Researcher: What is the target, and which nanobody does the work start from?

Modeller: The target is a zinc-ribbon domain-containing protein from Sphingopyxis, possibly one domain of it.

Target sequence: MSREYVYEARDLVDAGAMHYNVLARCPCGHASILESIDLWDWFRRRGWDIRMRSVPRRLKCSACEDAGRARQGPSIELVRKEATVMLPSADMREFKREVQRRR

Starting nanobody: QVQLQESGGGLVQPGGSLRLSCAASGRTVSRIAMSWFRQAPGKEREFVAVAGPNPAANFYADSVQGRFTVSRDDAKNTVYLQMNSLKPEDTAVYYCAIRIRDWLEGGPRYWGQGTQVTVSA

The predicted pose of the binder on its target:
Amino acid sequence: MSREYVYEARDLVDAGAMHYNVLARCPCGHASILESIDLWDWFRRRGWDIRMRSVPRRLKCSACEDAGRARQGPSIELVRKEATVMLPSADMREFKREVQRRR
Amino acid sequence: QVQLQESGGGLVQPGGSLRLSCAASGRTVSRIAMSWFRQAPGKEREFVAVAGPNPAANFYADSVQGRFTVSRDDAKNTVYLQMNSLKPEDTAVYYCAIRIRDWLEGGPRYWGQGTQVTVSA
């Protein structure tokens, strides 16, 4: 089993606060590391469920999308590695507010 | 605003090689996935390859796997498509495109104008 799952990080806010990023992996072999806080803000702005078990449902492999292939269900894993791709930047004021609210 | 300019296309014999370039301006494209697509006359545009922010994120269509290679020169804000063992079915207008949202819906957002590649005897 190559997945790492940090028991304490249940959602994207936890992942961001614990300095983890999200490794997304498609069955086609494409994989990227996503900035967890940027991903959180994307989900937050859309009202999407930010729990780790729910995150993969909203991800679409960009390689399959570019190739016109049908969507395959990706997997995710938390890692302590720098993001390998760019996402729209998060509103860090909102992230800090959410972290503070949980204390 | 981003502008993409492809170059390096031309006429080549079967089995030959060409290297395409896609120069970006208006925005630094390091850490941004950049894709190559092609469109033959009368056909829909098809994916060729993606140059990820690093080589581990590179990916190729089955039809070009083993013959085409993507690379990038971040200092020149440019990506390349090395095309070897060219076949007549590789004849198409080749486009580069920027993907600014990996794994999120929306696909490539910015397209170049294209460069013609013709493979014939």
């Amino acid at each position: 089993m190559s997945r790492e799952y940090v028991y304490e990080a249940r959602d994207l806010v936890d992942a961001g606060a614990m300095h983890y990023n999200v490794l997304a992996r498609c069955p086609c072999g494409h994989a990227s590391i996503l900035e967890s806080i940027d991903l959180w803000d994307w989900f937050r702005r859309r009202g999407w469920d930010i729990r780790m078990r729910s995150v993969p449902r909203r991800l679409k492999c960009s390689a399959c999308e570019d190739a016109g292939r049908a969507r395959q269900g990706p997997s995710i894993e938390l890692v302590r590695k720098e993001a390998t791709v760019m996402l729209p930047s998060a509103d860090m004021r909102e992230f800090k507010r959410e972290v503070q609210r949980r204390r | 605003q981003v502008q993409l300019q492809e170059s390096g296309g031309g006429l080549v014999q079967p089995g030959g090689s060409l290297r395409l370039s896609c120069a970006a301006s208006g925005r630094t494209v390091s850490r941004i996935a950049m894709s190559w697509f092609r469109q033959a006359p009368g056909k829909e545009r098809e994916f060729v390859a993606v140059a990820g922010p690093n080589p581990a994120a590179n990916f190729y269509a089955d039809s070009v796997q083993g013959r085409f290679t993507v690379s990038r020169d971040d200092a020149k804000n440019t990506v390349y498509l090395q095309m070897n063992s060219l076949k007549p079915e590789d004849t198409a207008v080749y486009y580069c495109a920027i993907r600014i949202r990996d794994w999120l819906e929306g696909g490539p957002r910015y397209w170049g104008q294209g460069t013609q590649v013709t493979v014939s005897a």

Residues are numbered straight along each chain, not by an antibody scheme. Nothing here is measured: the structures are predicted, and each effect on binding is a computed judgement, drawn from how well a structure prediction model rates the interface.

Researcher: How does the starting design sit?

Modeller: Mostly through CDR3. The binder's Trp103 lies among the target's Ala24, Cys26, His30, Leu34, Leu59 and Pro74, while Leu104 rests on the target's Trp42 and Leu87. Arg99 forms a salt bridge with the target's Asp66. CDR1 and CDR2 add contacts around the edge, and framework residues Phe37 and Phe47 also reach Asp66.

Researcher: The first design puts proline in place of Ala57 in CDR2 and proline in place of Arg109 in CDR3. What happens?

Modeller: Ala57 only grazes the target's His30 and Ala31, and Arg109 has no steady contact. Together the swaps are predicted to be beneficial, so this becomes the best design so far. Pro57 now sits against the target's Cys28 and Gly29, while Pro109 still touches nothing. Proline's larger, stiffer ring may help at 57, but the two swaps aren't separated.

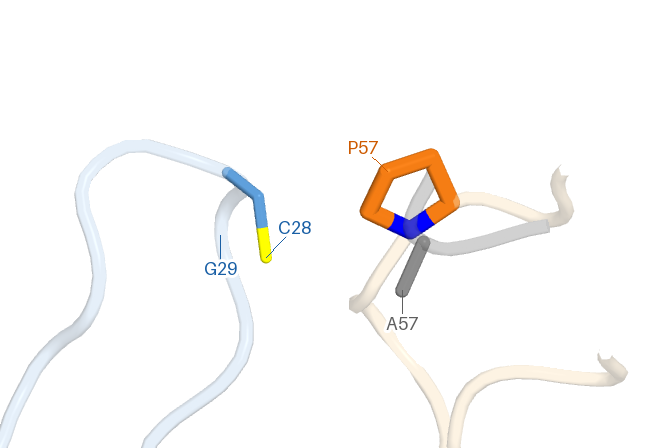
Proline in place of Ala57, near the target's Cys28 and Gly29; old side chain gray, new one orange, target residues blue. Dashes in these pictures mark polar contacts in a single prediction; only those that persist from model to model count as bonds in the text.

Researcher: Next, serine in place of Trp103, in the middle of CDR3?

Modeller: Trp103 touches ten target residues, from Ala24 to Pro74, and hydrogen-bonds to Ser32; its backbone also pairs with Lys60's. The swap is predicted to be deleterious, by a large margin, and is dropped. The model finds no dependable placement for the variant. Serine is probably too small and too polar to fill the space of a large aromatic ring.

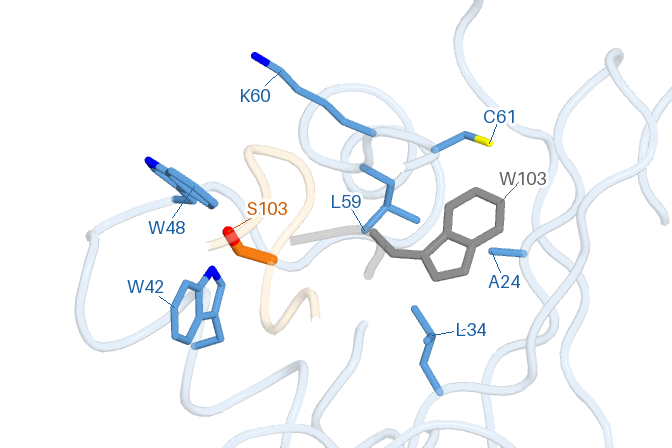
Serine in place of Trp103, laid onto the earlier pose, with the target's Ala24, Leu34, Trp42, Trp48, Leu59, Lys60 and Cys61.

Researcher: What about asparagine in place of Arg31 in CDR1?

Modeller: Arg31 lies against the target's Thr84. Predicted affinity is higher with asparagine, and the swap is kept. Asn31 rests on the same threonine, so the contacts don't explain the gain. A shorter, uncharged side chain may simply suit this spot better.

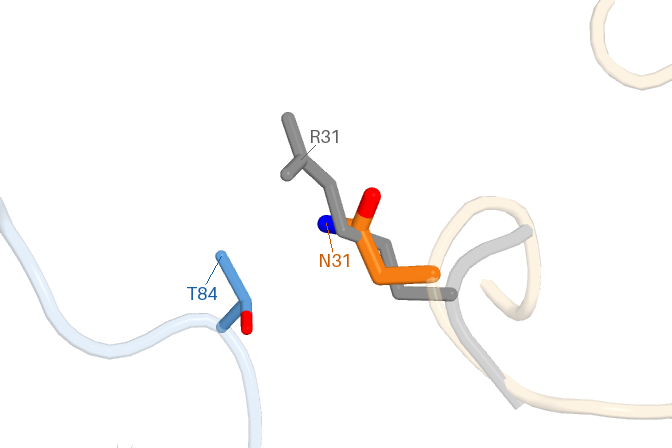
Asparagine in place of Arg31, beside the target's Thr84.

Researcher: Now lysine in place of Arg27 in CDR1, with alanine in place of Val50 in CDR2?

Modeller: Arg27 brushes the target's Met86, and Val50 packs against Ala63. The pair brings a large predicted loss, and the best design so far stands. Lys27 brushes Met86 much as arginine did, whereas Ala50 has no steady contact. The smaller side chain at 50 is the likelier culprit, though neither swap is tested alone.

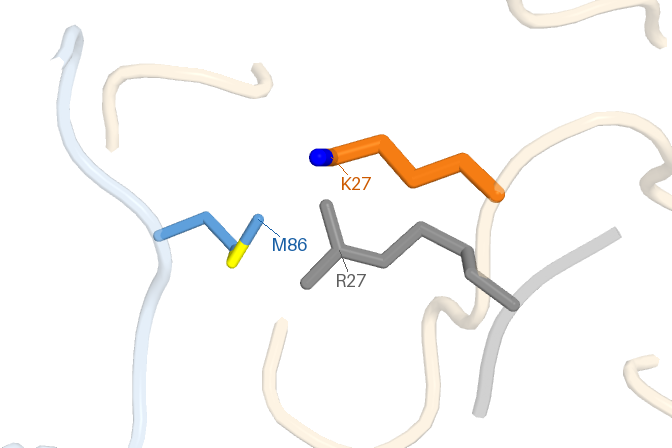
Lysine in place of Arg27, near the target's Met86.

Researcher: Three CDR3 swaps come next: leucine in place of Ile100, methionine in place of Arg101 and proline in place of Glu105. How do they fare?

Modeller: Ile100 skims the target's Val85 and Met86, Arg101 packs on Trp42 and Pro88, and Glu105 lightly meets Trp42 and Glu65. The trio is predicted to boost binding and is carried forward. Met101 keeps both of arginine's contacts, Leu100 still skims Met86, and Pro105 settles on Lys60. Removing a negative charge near the target's Glu65 may help, but the gain can't be assigned to one swap.

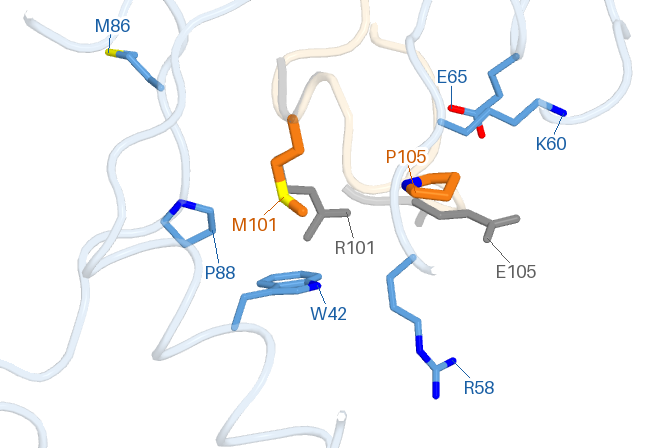
Methionine in place of Arg101 and proline in place of Glu105, with the target's Trp42, Arg58, Lys60, Glu65, Met86 and Pro88.

Researcher: And tyrosine in place of Ser35 in CDR1, glycine in place of Pro105 and asparagine in place of Gly106?

Modeller: Ser35 hydrogen-bonds to the target's Asp66, Pro105 packs on Lys60, and the backbone of Gly106 hydrogen-bonds to Glu65. Predicted affinity is far lower, so the swaps are discarded. With no trustworthy pose, there are no new contacts to read. Tyrosine's bulk may crowd the place of a small serine, but any of the three could be responsible.

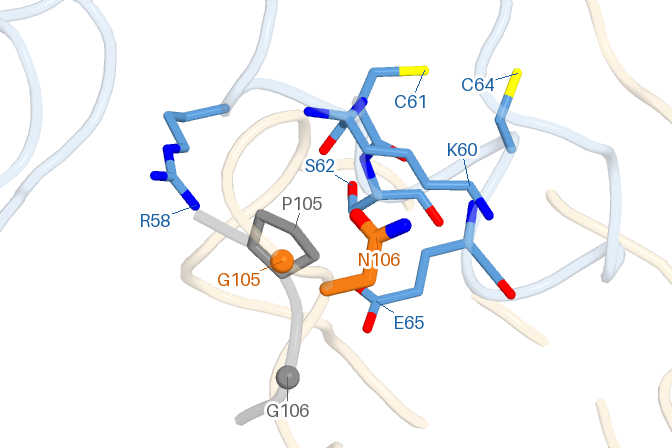
Glycine in place of Pro105 and asparagine in place of Gly106, laid onto the earlier pose, with target residues including Lys60, Ser62 and Glu65.

Researcher: Suppose position 35 takes asparagine in place of Ser35, alongside phenylalanine in place of Leu100 and lysine in place of Gly106?

Modeller: The serine's bond to Asp66 and the Gly106 backbone bond to Glu65 are both at stake; Leu100 merely skims Met86. This combination, too, is predicted to be harmful, severely so, and isn't kept. Again the model can't place the variant reliably. Lys106 could in principle attract the target's Glu65, yet that charge doesn't rescue the design. All three new side chains are larger, which may be the trouble.

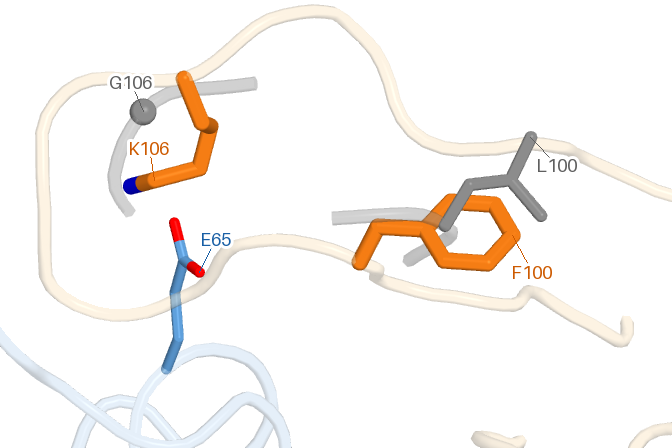
Phenylalanine in place of Leu100 and lysine in place of Gly106, laid onto the earlier pose, with the target's Glu65.

Researcher: Back to CDR1: aspartate in place of Asn31?

Modeller: Asn31 rests on the target's Thr84. The swap is predicted to be neutral, so the best design so far is unchanged. Asp31 touches Thr84 more lightly and also skims His30 and Ser32. The two side chains are nearly the same size, and the added negative charge seems to matter little here.

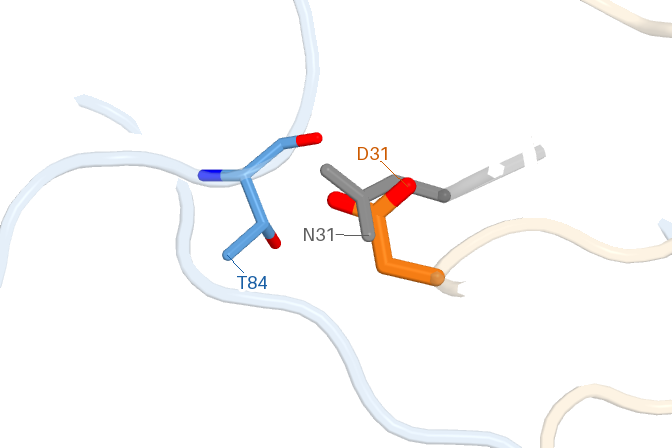
Aspartate in place of Asn31, beside the target's Thr84.

Researcher: What does glycine in place of Arg99, early in CDR3, do?

Modeller: Arg99 packs on the target's Ser62 and forms salt bridges with Glu65 and Asp66. Losing it is predicted to diminish binding drastically, and the swap is rejected. The variant has no reliable pose. Glycine has no side chain to answer those two acidic residues, which is the likely reason.

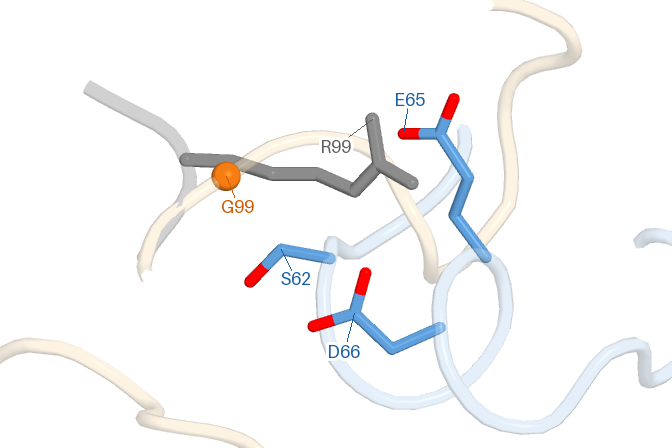
Glycine in place of Arg99, laid onto the earlier pose, with the target's Ser62, Glu65 and Asp66.

Researcher: Then asparagine in place of Arg27, together with aspartate in place of Ser35?

Modeller: Arg27 packs on the target's Met86, and Ser35 hydrogen-bonds to Asp66. The result is a steep predicted loss, and the earlier design is retained. No convincing pose emerges. Aspartate at 35 would bring a negative charge towards the target's own Asp66, a plausible source of repulsion, though the Arg27 swap may contribute.

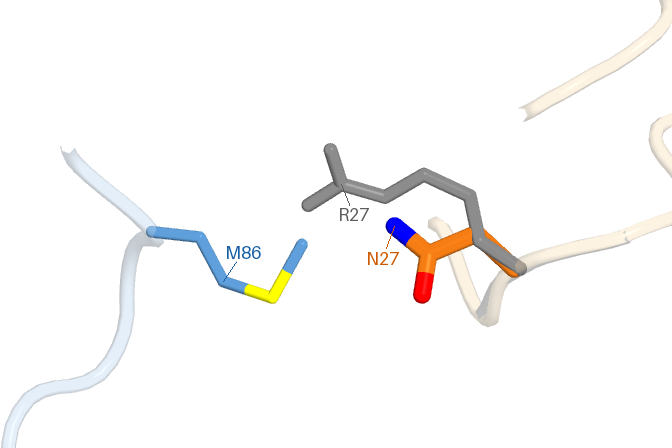
Asparagine in place of Arg27, laid onto the earlier pose, with the target's Met86.

Researcher: How about methionine in place of Ala33 in CDR1 and asparagine in place of Leu104 in CDR3?

Modeller: Ala33 grazes the target's Ser62 and Ala63; Leu104 packs on Trp42 and Leu87. The pair is predicted to be strongly deleterious and goes no further. Met33 gains firmer contact with Ser62 and Ala63, but Asn104 loses Trp42 and Leu87, keeping only a backbone-to-backbone bond with Lys60. A polar side chain probably suits that greasy patch poorly, although the swaps aren't separated.

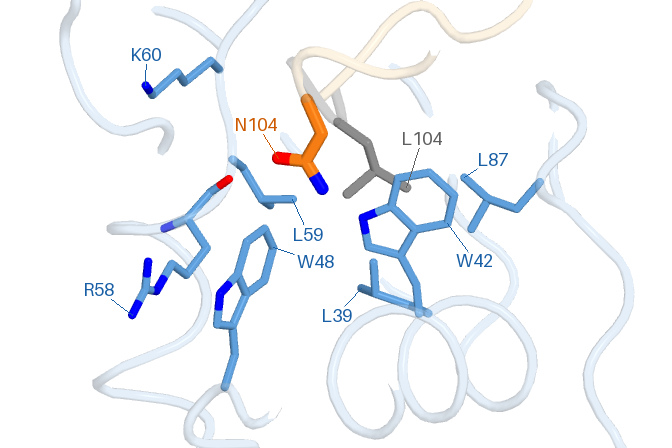
Asparagine in place of Leu104, with target residues including Leu39, Trp42, Lys60 and Leu87.

Researcher: Next, leucine in place of Ile32 in CDR1 and leucine in place of Gly52 in CDR2?

Modeller: Neither Ile32 nor Gly52 has a steady contact with the target. Together the leucines are predicted to be helpful, and they join the best design so far. Leu52 packs on the target's His30, while Leu32 only grazes Val85. Pro57 gives up Cys28 and Gly29, and Pro105 reaches Trp48. The added greasy surface at 52 may account for the gain, but Leu32 can't be ruled out.

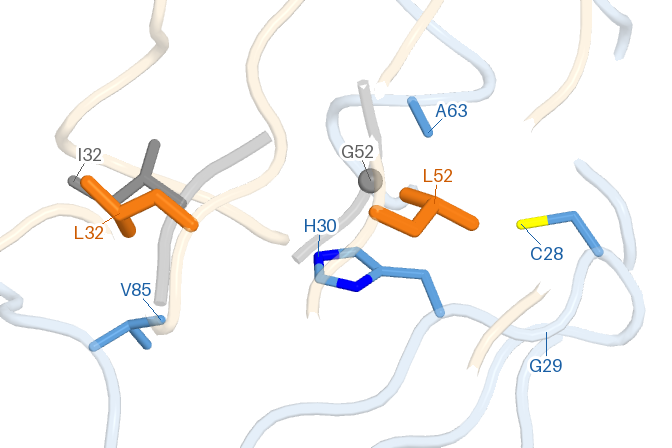
Leucine in place of Gly52 and leucine in place of Ile32, with the target's Cys28, Gly29, His30, Ala63 and Val85.

Researcher: Glycine in place of Phe59 in CDR2 removes a whole ring. What follows?

Modeller: Phe59 packs on the target's Cys28, Ala63, Ala67 and Arg69. Even so, the swap is predicted to be harmless: binding comes out about the same, and Phe59 stays. Gly59 has no steady contact, and Asp102 gains one with Val85. The lost contacts would suggest a penalty, so the phenylalanine perhaps contributes less than its contacts imply.

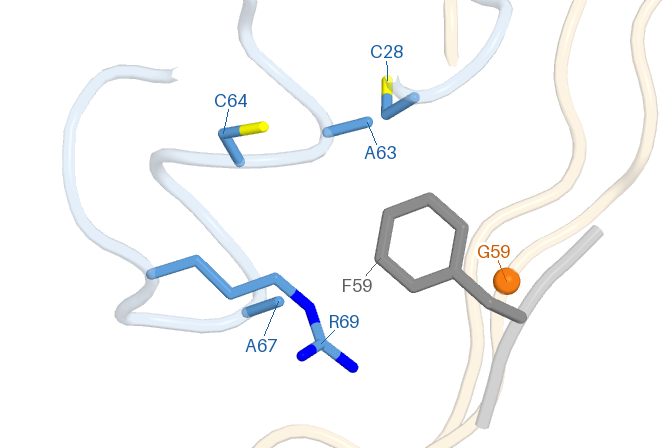
Glycine in place of Phe59, with the target's Cys28, Ala63, Cys64, Ala67 and Arg69.

Researcher: And methionine in place of Phe59?

Modeller: The same four contacts are in play. This swap also makes no real difference to predicted affinity, and the best design so far remains. Met59 still packs on Cys28, Ala63 and Arg69, without Ala67. With glycine equally tolerated, this spot seems undemanding about its side chain.

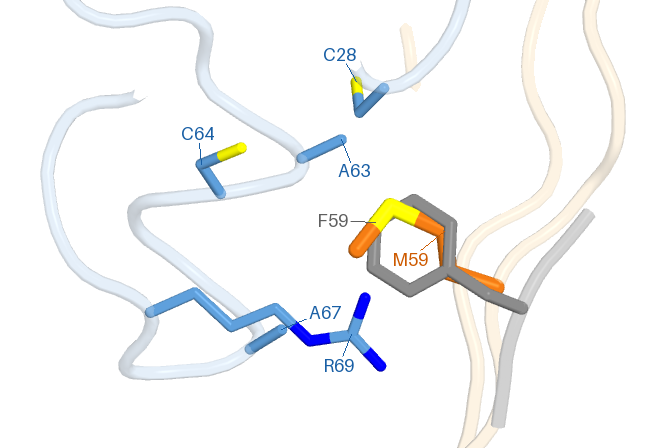
Methionine in place of Phe59, with the target's Cys28, Ala63, Cys64, Ala67 and Arg69.

Researcher: Proline in place of Ala33, on its own?

Modeller: Ala33 skims the target's His30 and Ser62. The predicted effect is neutral, and alanine is kept. Pro33 packs on His30 and Ala63, while Asp102 loses its packing on Ser62. That trade may explain the level result.

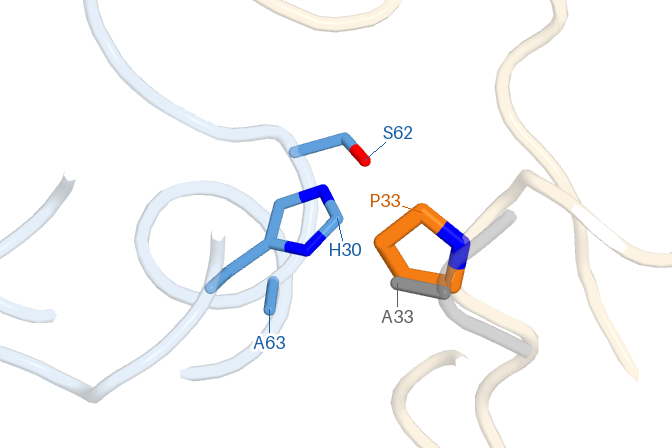
Proline in place of Ala33, with the target's His30, Ser62 and Ala63.

Researcher: Finally, glutamine in place of Leu32 and tyrosine in place of Leu104?

Modeller: Leu32 grazes the target's Val85, and Leu104 packs on Leu39, Trp42 and Leu87. Predicted affinity is plainly lower, so neither swap is adopted. Tyr104 keeps all three contacts, and Gln32 skims Thr84 and Val85, so the contacts don't explain the loss. Added polarity at either position may be to blame.

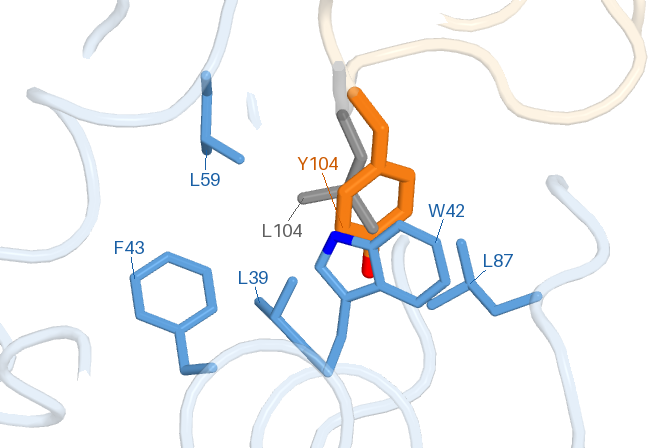
Tyrosine in place of Leu104, with the target's Leu39, Trp42, Phe43, Leu59 and Leu87.

Researcher: Which design ends up best?

Modeller: The one with leucines at 32 and 52, which also carries Pro57, Pro109, Asn31, Leu100, Met101 and Pro105. Its predicted binding is far better than the start's, and its modelled interface is confident.

Final sequence: QVQLQESGGGLVQPGGSLRLSCAASGRTVSNLAMSWFRQAPGKEREFVAVALPNPAPNFYADSVQGRFTVSRDDAKNTVYLQMNSLKPEDTAVYYCAIRLMDWLPGGPPYWGQGTQVTVSA

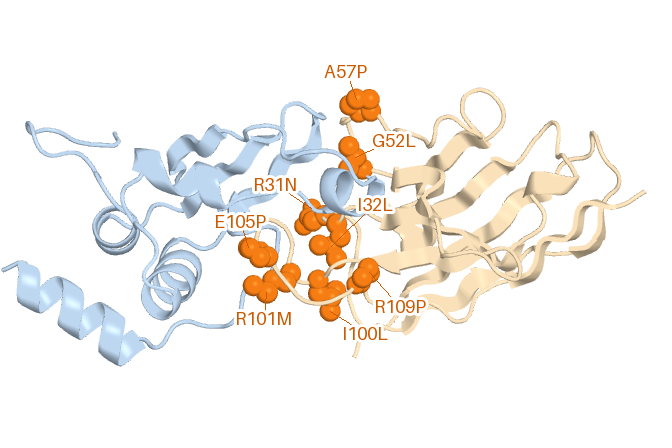
The whole final complex, target pale blue and binder pale orange, with side chains that differ from the start as orange spheres.

Researcher: So what does this target want from a binder?

Modeller: The predictions favor a large aromatic side chain at 103, filling the space between Ala24, Leu34, Leu59 and Pro74, and a positive charge at 99 facing Glu65 and Asp66. Those two lessons come from single swaps, each with a large predicted loss. At 104 they favor leucine against Trp42 and Leu87; asparagine and tyrosine both fare worse there, though each came with another swap.

Ser35, beside Asp66, looks best left alone: tyrosine, asparagine and aspartate all sit in failing designs, but never by themselves. The same caution covers keeping Val50 against Ala63, and glycine at 106. Leucine at 52, methionine at 101 and proline at 57 and 105 belong to designs with predicted gains, again in combination.

Position 31 favors a short polar side chain over arginine, with asparagine and aspartate about equal. Position 59 tolerates phenylalanine, methionine or glycine, and 33 accepts alanine or proline, so these offer room for change. What the predictions advise against is shrinking Trp103, removing Arg99's charge, or placing polar groups where Leu104 meets the greasy patch.